# Antibody Fv design against a DUF3301 domain-containing protein

The target is a DUF3301 domain-containing protein from Gammaproteobacteria.

Target sequence: MNDPASSVIPALLLLGAVGLWWHASTQALDRARQVARNFCHRQRWQLLDQTVSIQSTYARRGGYGLELVRRYRFDFCPDGSSRMPGGVLMRGGRPLRIWADGPDGKVVEELT

Starting Fv, with VH and VL each numbered sequentially: VH: EVQLQESGPSLVKPSQTLSLTCSVTGVSITDNFLNWIRKFPGNKFEYMGYIDDDGDTYYNPSLKSRISFTRDTSKNQFYLKLNSVTTEDTATYYCAIRIGTIWGAGTTVTVSS VL: DVVMTQSPVSLPVSLGDQASISCRSSQSLVGSYGYNYLHWFLQKPGQSPKLLIYKASNRASGVPDRFSGSGSGTDFTFKISRVEAEDLGVYFCFQGIYTKHTFGGGTKLEIK

The two are predicted to dock like this:
């Protein structure tokens, strides 16, 4: 075992990094849920809020740095009885793409 | 510069499987929707489907029983497989990124005995 | 299926003339954010299609300002203010919101 400071400092940095990651992920999920809710509301569909979940996260090169892009899936109810899937691709707080198995056909919207 | 190039056989016999490769340079295929589109004689296009940025696929329902898409991220290539071809599958096949923002050069495939 | 009806089928012009092409869809192409997912392509003989106009009215990068698009819902128009020799070819409209994407039948722009 190394001296206590050399073990404690890396462990605290790891815990802090995990905490920051969890906080950022929770905030990103809340933003994605709001986008999905507004998308469904504009079409008179009901989002099943508890179904919004992250599918993947990846980094993409932006201007002078990396941007995190997160892909979410959700379910919604277009008619009160059916359950249909949809999804949203988010860059920060901005939706880049949103899709759904709509009652009139599968749709995809590129918002960039 | 982003470039797409289709490759594969120019002649395929009926009932065989058509296999095409799209080679992509200048951009990673994992950052893009990867599309296949074909143009029949007579200037009629048909959208065949896509692979999304997570690797999930959508297929045109008229082809869903016969078609599959795959990709190889290490080679930066993606592939079309169309089973049980007939003369009605004779067309020029294009790969494209982001629903035709950038198209490949196209490869003409004839299905004939 | 979304049917895209394009007219005219052939458009003979003199160089320097204005050209106008119409595209009508069987269903509204307006997305949940108000964008019209109607795109215009040009295909010259022996070449791949080239995107000119996206989302009804936005010129693609590198496309001259003599090209323009307008319209909404189901009725869309593409215009060339002054036709040049390099503009000759077949123009196609394309709907990009229903995932089973469909193309118009094409309009051949040719010299009188």
């Amino acid at each position: 075992m190394n001296d206590p400071a050399s073990s404690v400092i890396p462990a605290l940095l790891l815990l802090g990094a995990v905490g920051l990651w969890w906080h950022a992920s929770t905030q990103a999920l809340d933003r994605a849920r709001q986008v999905a809710r507004n998308f469904c509301h504009r079409q008179r569909w009901q989002l099943l809020d508890q179904t919004v979940s992250i599918q993947s996260t990846y980094a993409r090169r932006g201007g002078y740095g990396l941007e995190l892009v997160r892909r979410y899936r959700f379910d919604f109810c277009p008619d009160g009885s059916s359950r249909m899937p949809g999804g949203v691709l988010m860059r920060g707080g901005r939706p880049l793409r949103i899709w759904a198995d709509g009652p009139d056909g599968k749709v995809v919207e590129e918002l960039t | 510069e982003v470039q797409l190039q289709e490759s594969g056989p120019s002649l395929v016999k009926p009932s065989q499987t058509l296999s095409l490769t799209c080679s992509v340079t200048g951009v990673s295929i994992t950052d893009n929707f990867l599309n296949w589109i074909r143009k029949f004689p007579g200037n009629k296009f048909e959208y065949m489907g896509y692979i999304d940025d997570d690797g999930d696929t959508y297929y045109n329902p008229s082809l869903k029983s016969r078609i599959s898409f795959t990709r190889d991220t290490s080679k930066n290539q993606f592939y079309l497989k169309l089973n049980s071809v007939t003369t009605e599958d004779t067309a020029t096949y294009y790969c494209a990124i982001r629903i035709g923002t950038i198209w490949g050069a196209g490869t003409t495939v004839t299905v004939s005995s | 299926d979304v049917v895209m009806t394009q007219s005219p089928v052939s458009l003979p012009v003199s160089l320097g003339d204005q050209a106008s092409i119409s595209c009508r869809s069987s269903q509204s192409l307006v997305g949940s954010y108000g964008y019209n997912y109607l795109h215009w392509f040009l295909q010259k003989p022996g070449q791949s299609p080239k995107l000119l106009i996206y989302k009804a009215s936005n010129r693609a990068s590198g496309v001259p300002d003599r090209f323009s698009g307008s319209g909404s819902g189901t009725d869309f128009t593409f215009k060339i203010s002054r036709v040049e020799a390099e503009d000759l070819g077949v123009y196609f409209c394309f709907q990009g919101i229903y995932t089973k994407h469909t193309f118009g039948g094409g309009t051949k722009l040719e010299i009188k």

All structures and binding outcomes here are computational predictions, and none has been measured.

1. The predicted affinity of the VH D54P/VL I97Y mutant, set against the starting design, comes out ahead. In CDR-H2, Pro54 trades the aspartate's bonds to target Ser56 and Arg71 for packing against target Tyr58, while VH Asp56 takes over the Arg71 salt bridge. In CDR-L3, Tyr97 keeps the isoleucine's contacts with target Val107 and Glu109 and its backbone hydrogen bond to Val108. Either replacement could be responsible, and both are carried forward.

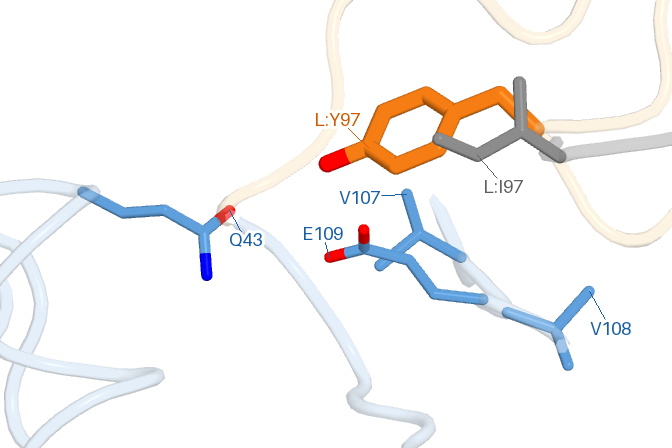
VL I97Y near target Val107, Val108 and Glu109, with the old side chain gray, the new one orange and target residues blue. Only one of the repeated predictions is pictured each time, with dashes for its possible hydrogen bonds; the text goes by what most predictions agree on, which may be fewer bonds.

2. Introduce VH F33Y/P54G/R98K with VL Y37D, and the prediction is a steep decline in binding. The mutant cannot be placed reliably on the target. VL Tyr37 normally hydrogen-bonds to target Glu109, which an aspartate might repel. VH Phe33 and Pro54 also supply packing, whereas VH Arg98 has no lasting contact.

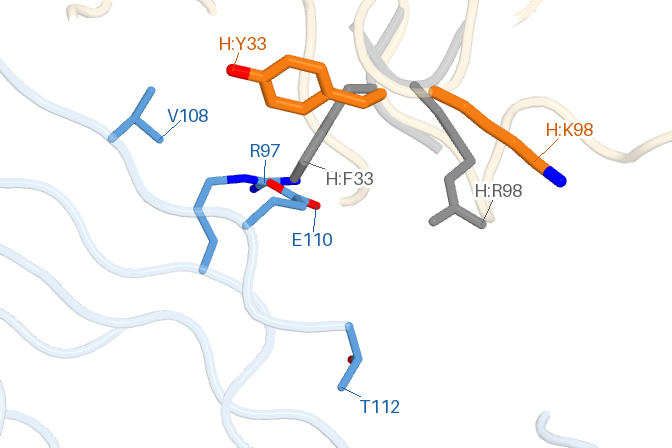
VH F33Y/R98K with target Arg97, Val108 and Glu110.

3. VH Y50K/D53Y/Y58S with VL H101Y seems to diminish predicted affinity greatly. VH Lys50 puts a positive charge beside target Arg97, where tyrosine made a hydrogen bond. VH Tyr53 gives up a salt bridge to target Arg60, and VH Ser58 loses contact with target Lys106. Both new tyrosines find packing, but the binder shifts, plausibly because it complements this basic surface less well.

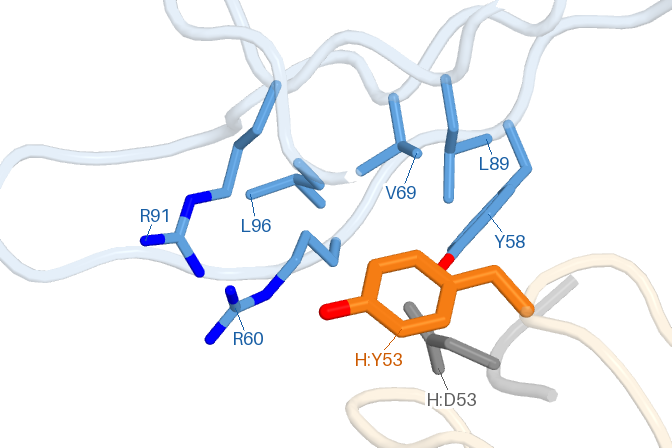
VH D53Y among target Tyr58, Arg60, Val69 and Leu89.

4. For VL S32L/Y33E in CDR-L1, the computed verdict is strongly detrimental, and no dependable binding mode emerges. Ser32 sits against target Phe39, Arg42 and Gln43 and hydrogen-bonds to Glu109 through both backbone and side chain. Leucine lacks the hydroxyl and may be too bulky. Glutamate also removes the VL Tyr33 ring from target Arg42, Ile98 and Leu111.

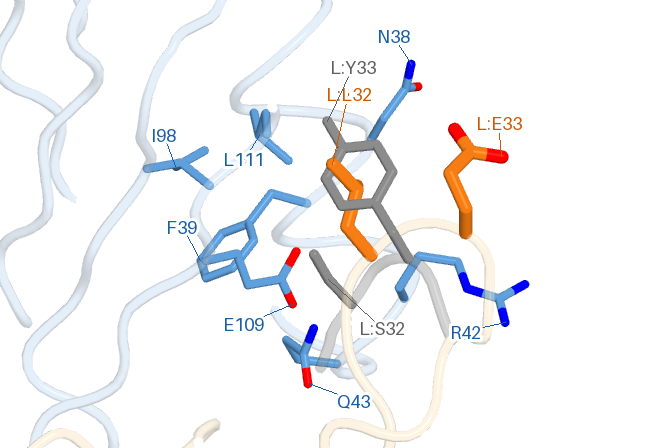
VL S32L/Y33E near target Phe39, Arg42, Gln43 and Glu109.

5. Against the best design so far, the modelled affinity of VH D53V/VL Y33F falls far behind. VH Val53 loses the salt bridge to target Arg60 and gains nothing steady. VL Phe33 still meets target Ile98 and Leu111 but leaves Arg42, and the binder moves. Both replacements remove polar groups near arginines, which may explain the loss.

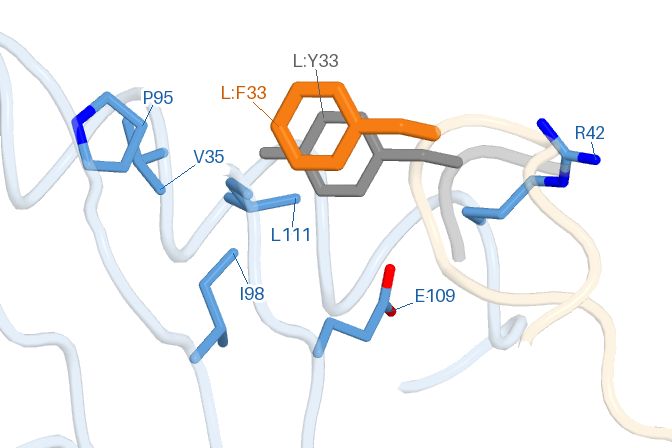
VL Y33F near target Arg42, Ile98 and Leu111.

6. With VL Y37N/T99P comes a large expected decline in binding, and the mutant's placement is uncertain. Thr99 in CDR-L3 pairs with the backbone of target Lys106. Proline has neither an amide hydrogen nor a hydroxyl, so it probably disrupts that pairing. Asn37 may also be too short to reach target Glu109.

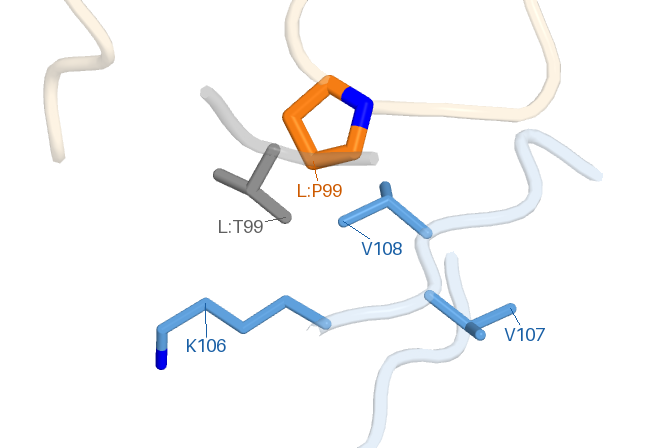
VL T99P beside target Lys106, Val107 and Val108.

7. VH D31Q with VL S32W/Y37M/Y98W appears to weaken predicted binding sharply, leaving no trustworthy complex. VH Gln31 cannot keep the salt bridge to target Arg91, and VL Trp32 and Met37 remove hydroxyls that bond to target Glu109. Tryptophan may also crowd the serine's site. The effect of enlarging VL Tyr98, which lies against target Asp104 and Val107, cannot be separated out.

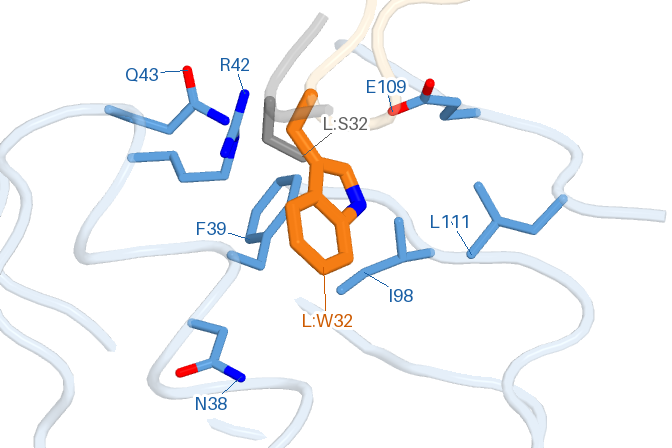
VL S32W near target Phe39, Arg42, Gln43 and Glu109.

8. The VH F33H/VL G31K mutant is predicted to be highly detrimental to binding, with no well-defined orientation. Histidine replaces a CDR-H1 phenyl ring lying against target Arg97 and Glu110 with a smaller, polar one. VL Gly31 only grazes target Glu109, so its contacts say little about the lysine's effect.

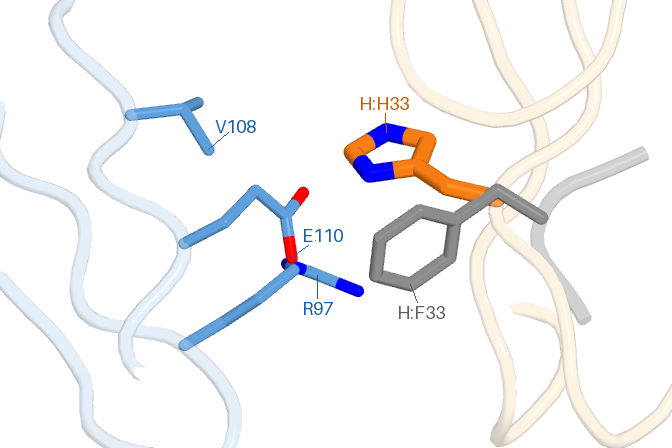
VH F33H with target Arg97, Val108 and Glu110.

9. The computed affinity of VH Y50W/VL Y97D comes out far below that of the best design so far, and its docking is unreliable. VL Asp97 would bring a negative charge toward target Glu109 and offer little surface to Val107. VH Trp50 removes a hydroxyl from a position that hydrogen-bonds to target Arg97.

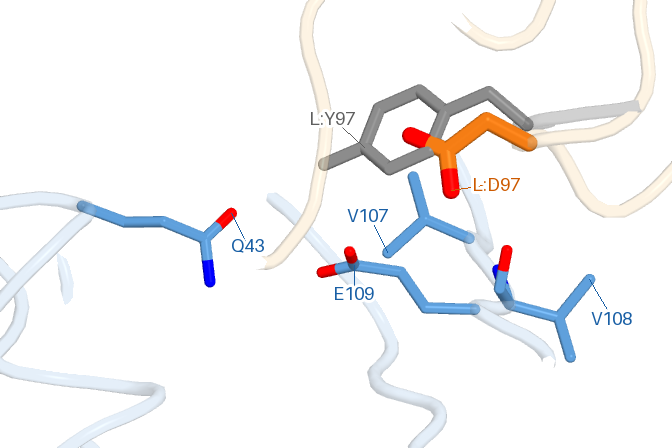
VL Y97D, laid onto the earlier design's pose, with target Val107, Val108 and Glu109.

10. Make VH D31S/VL Y33K, and predicted binding drops steeply. VH Ser31 reduces the salt bridge with target Arg91 to a hydrogen bond. VL Lys33 keeps only target Leu111 of the tyrosine's partners, and its charge may be unwelcome near Arg42. A regained backbone hydrogen bond from VL Ser32 to target Arg42 does not compensate.

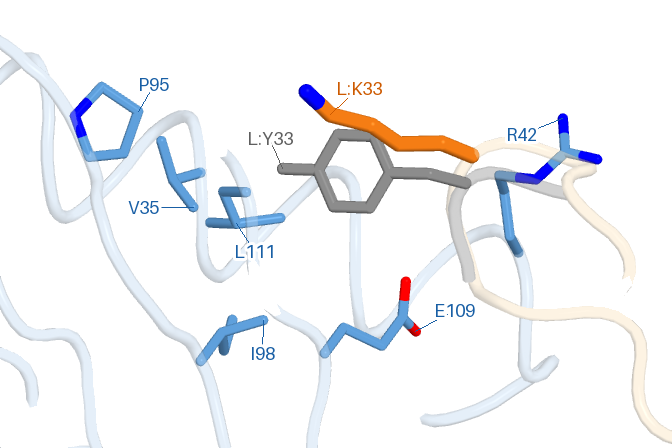
VL Y33K near target Arg42, Ile98 and Leu111.

11. VH Y50F/D52N/Y58W with VL Y33I seems to reduce modelled affinity severely, and no credible arrangement is found. VH Phe50 and Asn52 remove the hydroxyl and the charge that engage target Arg97, a plausible cause. The other replacements alter side chains that rest on target Lys106 and on target Arg42, Ile98 and Leu111.

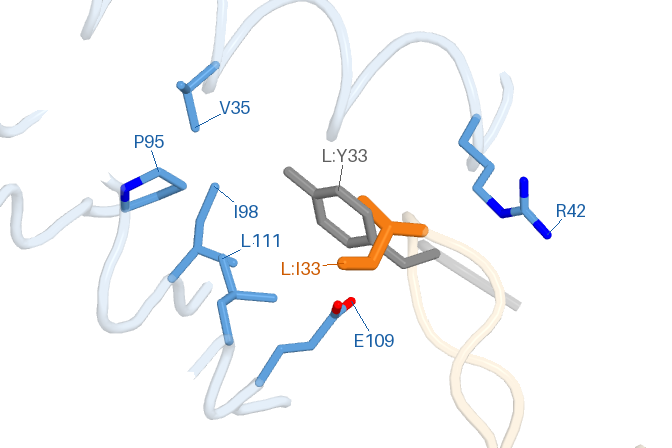
VL Y33I near target Arg42, Ile98 and Leu111.

12. For VH D53E/VL Y98W, the predicted verdict is beneficial. The longer VH Glu53 forms its salt bridge with target Arg97 instead of Arg60, and VH Asp52 gains one with target Arg71. VL Trp98 adds target Gly105 to its contacts with Asp104 and Val107, while VL Thr99 gains a hydrogen bond to the Val107 backbone. Better charge pairing or broader packing could account for the gain, and both replacements are kept.

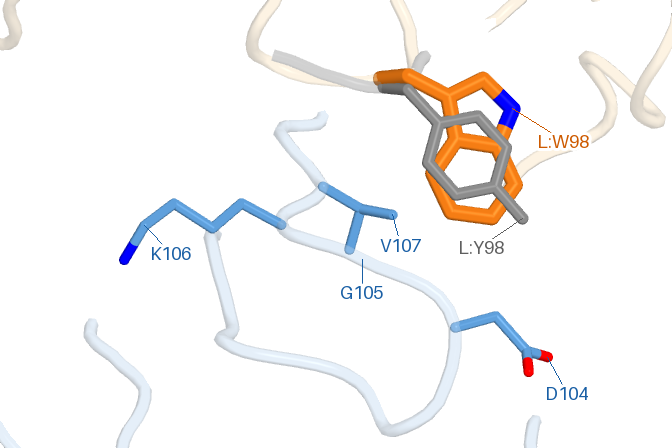
VL Y98W beside target Asp104, Gly105 and Val107.

13. In predicted affinity, VL Y33F/Y97S trails the new best design by a wide margin, and its position on the target is unresolved. Phe33 cannot make the hydrogen bond that Tyr33 now forms with target Arg42. Ser97 could in principle keep the backbone bond to target Val108, but is probably too small to cover Val107 and Glu109.

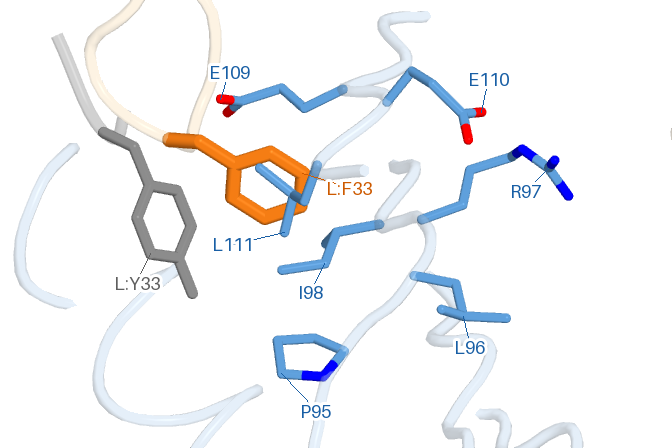
VL Y33F, laid onto the earlier design's pose, near target Ile98, Glu109 and Leu111.

14. Introducing VH E53D/VL G96E gives a decline in computed binding. VH Asp53 contacts target Tyr58 instead of bridging to Arg97, and VH Pro54 loses target Leu89. VL residue 96 only brushes target Val108, before and after. This suggests that the longer acid suits VH position 53, although the added VL charge may contribute.

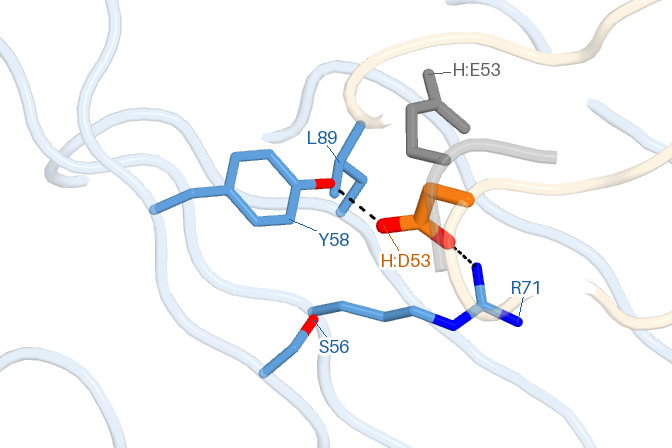
VH E53D, with the earlier binder laid onto the new pose, near target Ser56, Tyr58, Arg71 and Leu89.

15. VH T30E/L34W with VL Y33N/W98Y seems to enhance predicted affinity. VH Glu30 keeps the threonine's hydrogen bond to target Tyr58 and also reaches Arg60. VH Glu53 and Pro54 gain packing with target Leu96 and Val69 respectively, and VH framework Arg71 bonds to target Tyr58. VH Trp34 makes no steady target contact, and VL Tyr98 keeps the tryptophan's partners. VL Asn33 gives up most of the tyrosine's contacts, so that ring is dispensable here. A closer VH fit may outweigh this loss, and all four replacements are kept.

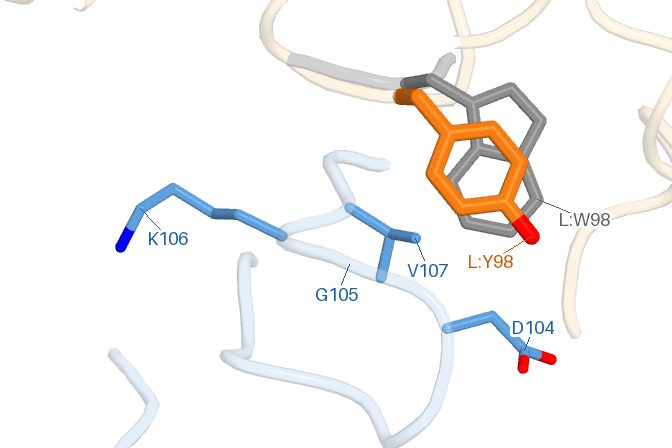
VL W98Y beside target Asp104, Gly105 and Val107.

16. The VH E30F/F33H mutant is judged strongly detrimental to predicted binding. Phe30 loses the hydrogen bond to target Tyr58 and the contact with Arg60. The neighboring VH contacts with target Leu96, Val69 and Tyr58 gained in mutant 15 also disappear. These losses may outweigh the new hydrogen bonds from VH His33 to target Arg97 and Glu110.

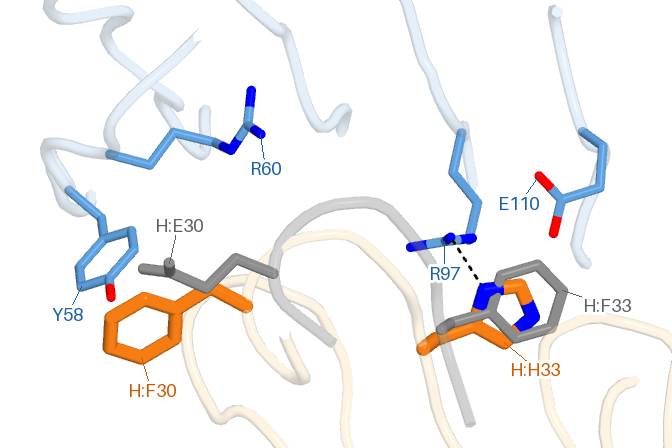
VH E30F/F33H with target Tyr58, Arg60, Arg97 and Glu110.

The best design overall is mutant 15, which carries VH T30E/L34W/D53E/D54P and VL Y33N/I97Y. It is predicted to bind far better than the starting design, with a confidently modelled interface.

Final sequence: VH: EVQLQESGPSLVKPSQTLSLTCSVTGVSIEDNFWNWIRKFPGNKFEYMGYIDEPGDTYYNPSLKSRISFTRDTSKNQFYLKLNSVTTEDTATYYCAIRIGTIWGAGTTVTVSS VL: DVVMTQSPVSLPVSLGDQASISCRSSQSLVGSNGYNYLHWFLQKPGQSPKLLIYKASNRASGVPDRFSGSGSGTDFTFKISRVEAEDLGVYFCFQGYYTKHTFGGGTKLEIK

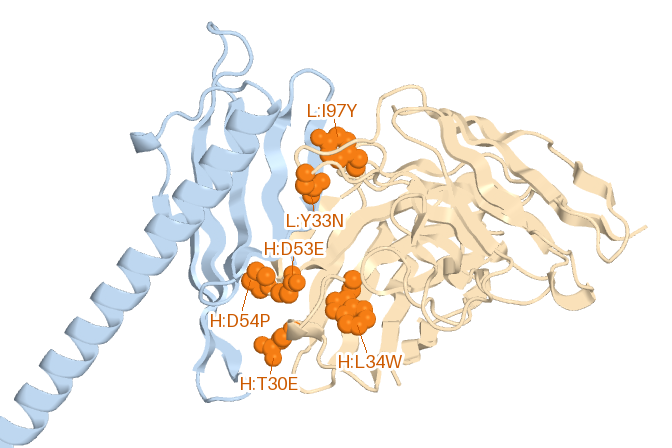
The final complex, with the target pale blue, the binder pale orange and side chains that differ from the start as orange spheres.

On VH, the predictions favor acidic side chains facing the target's arginines: Asp31 for Arg60 and Arg91, Asp52 and Asp56 for Arg71, and Glu53 for Arg97. They also favor a hydrogen-bonding residue such as VH Glu30 at target Tyr58, VH Phe33 against target Arg97, and VH Pro54 against target Tyr58, Val69 and Leu89.

On VL, they favor backbone pairing with the target strand, from Tyr97 to Val108 and from Thr99 to Lys106. Large side chains at VL positions 97 and 98 cover target Val107. The small, polar VL Ser32 fits beside the target helix and bonds to Glu109, which VL Tyr37 also contacts. VL position 33 is less clear, since tyrosine and asparagine both appear in favored designs.

The predictions argue against neutralizing the VH acids, placing lysine near target arginines, or placing aspartate near target Glu109. They also disfavor bulk at VL position 32, small residues at VL 97 and proline at VL 99. Every mutant combines several replacements, so these preferences remain inferences.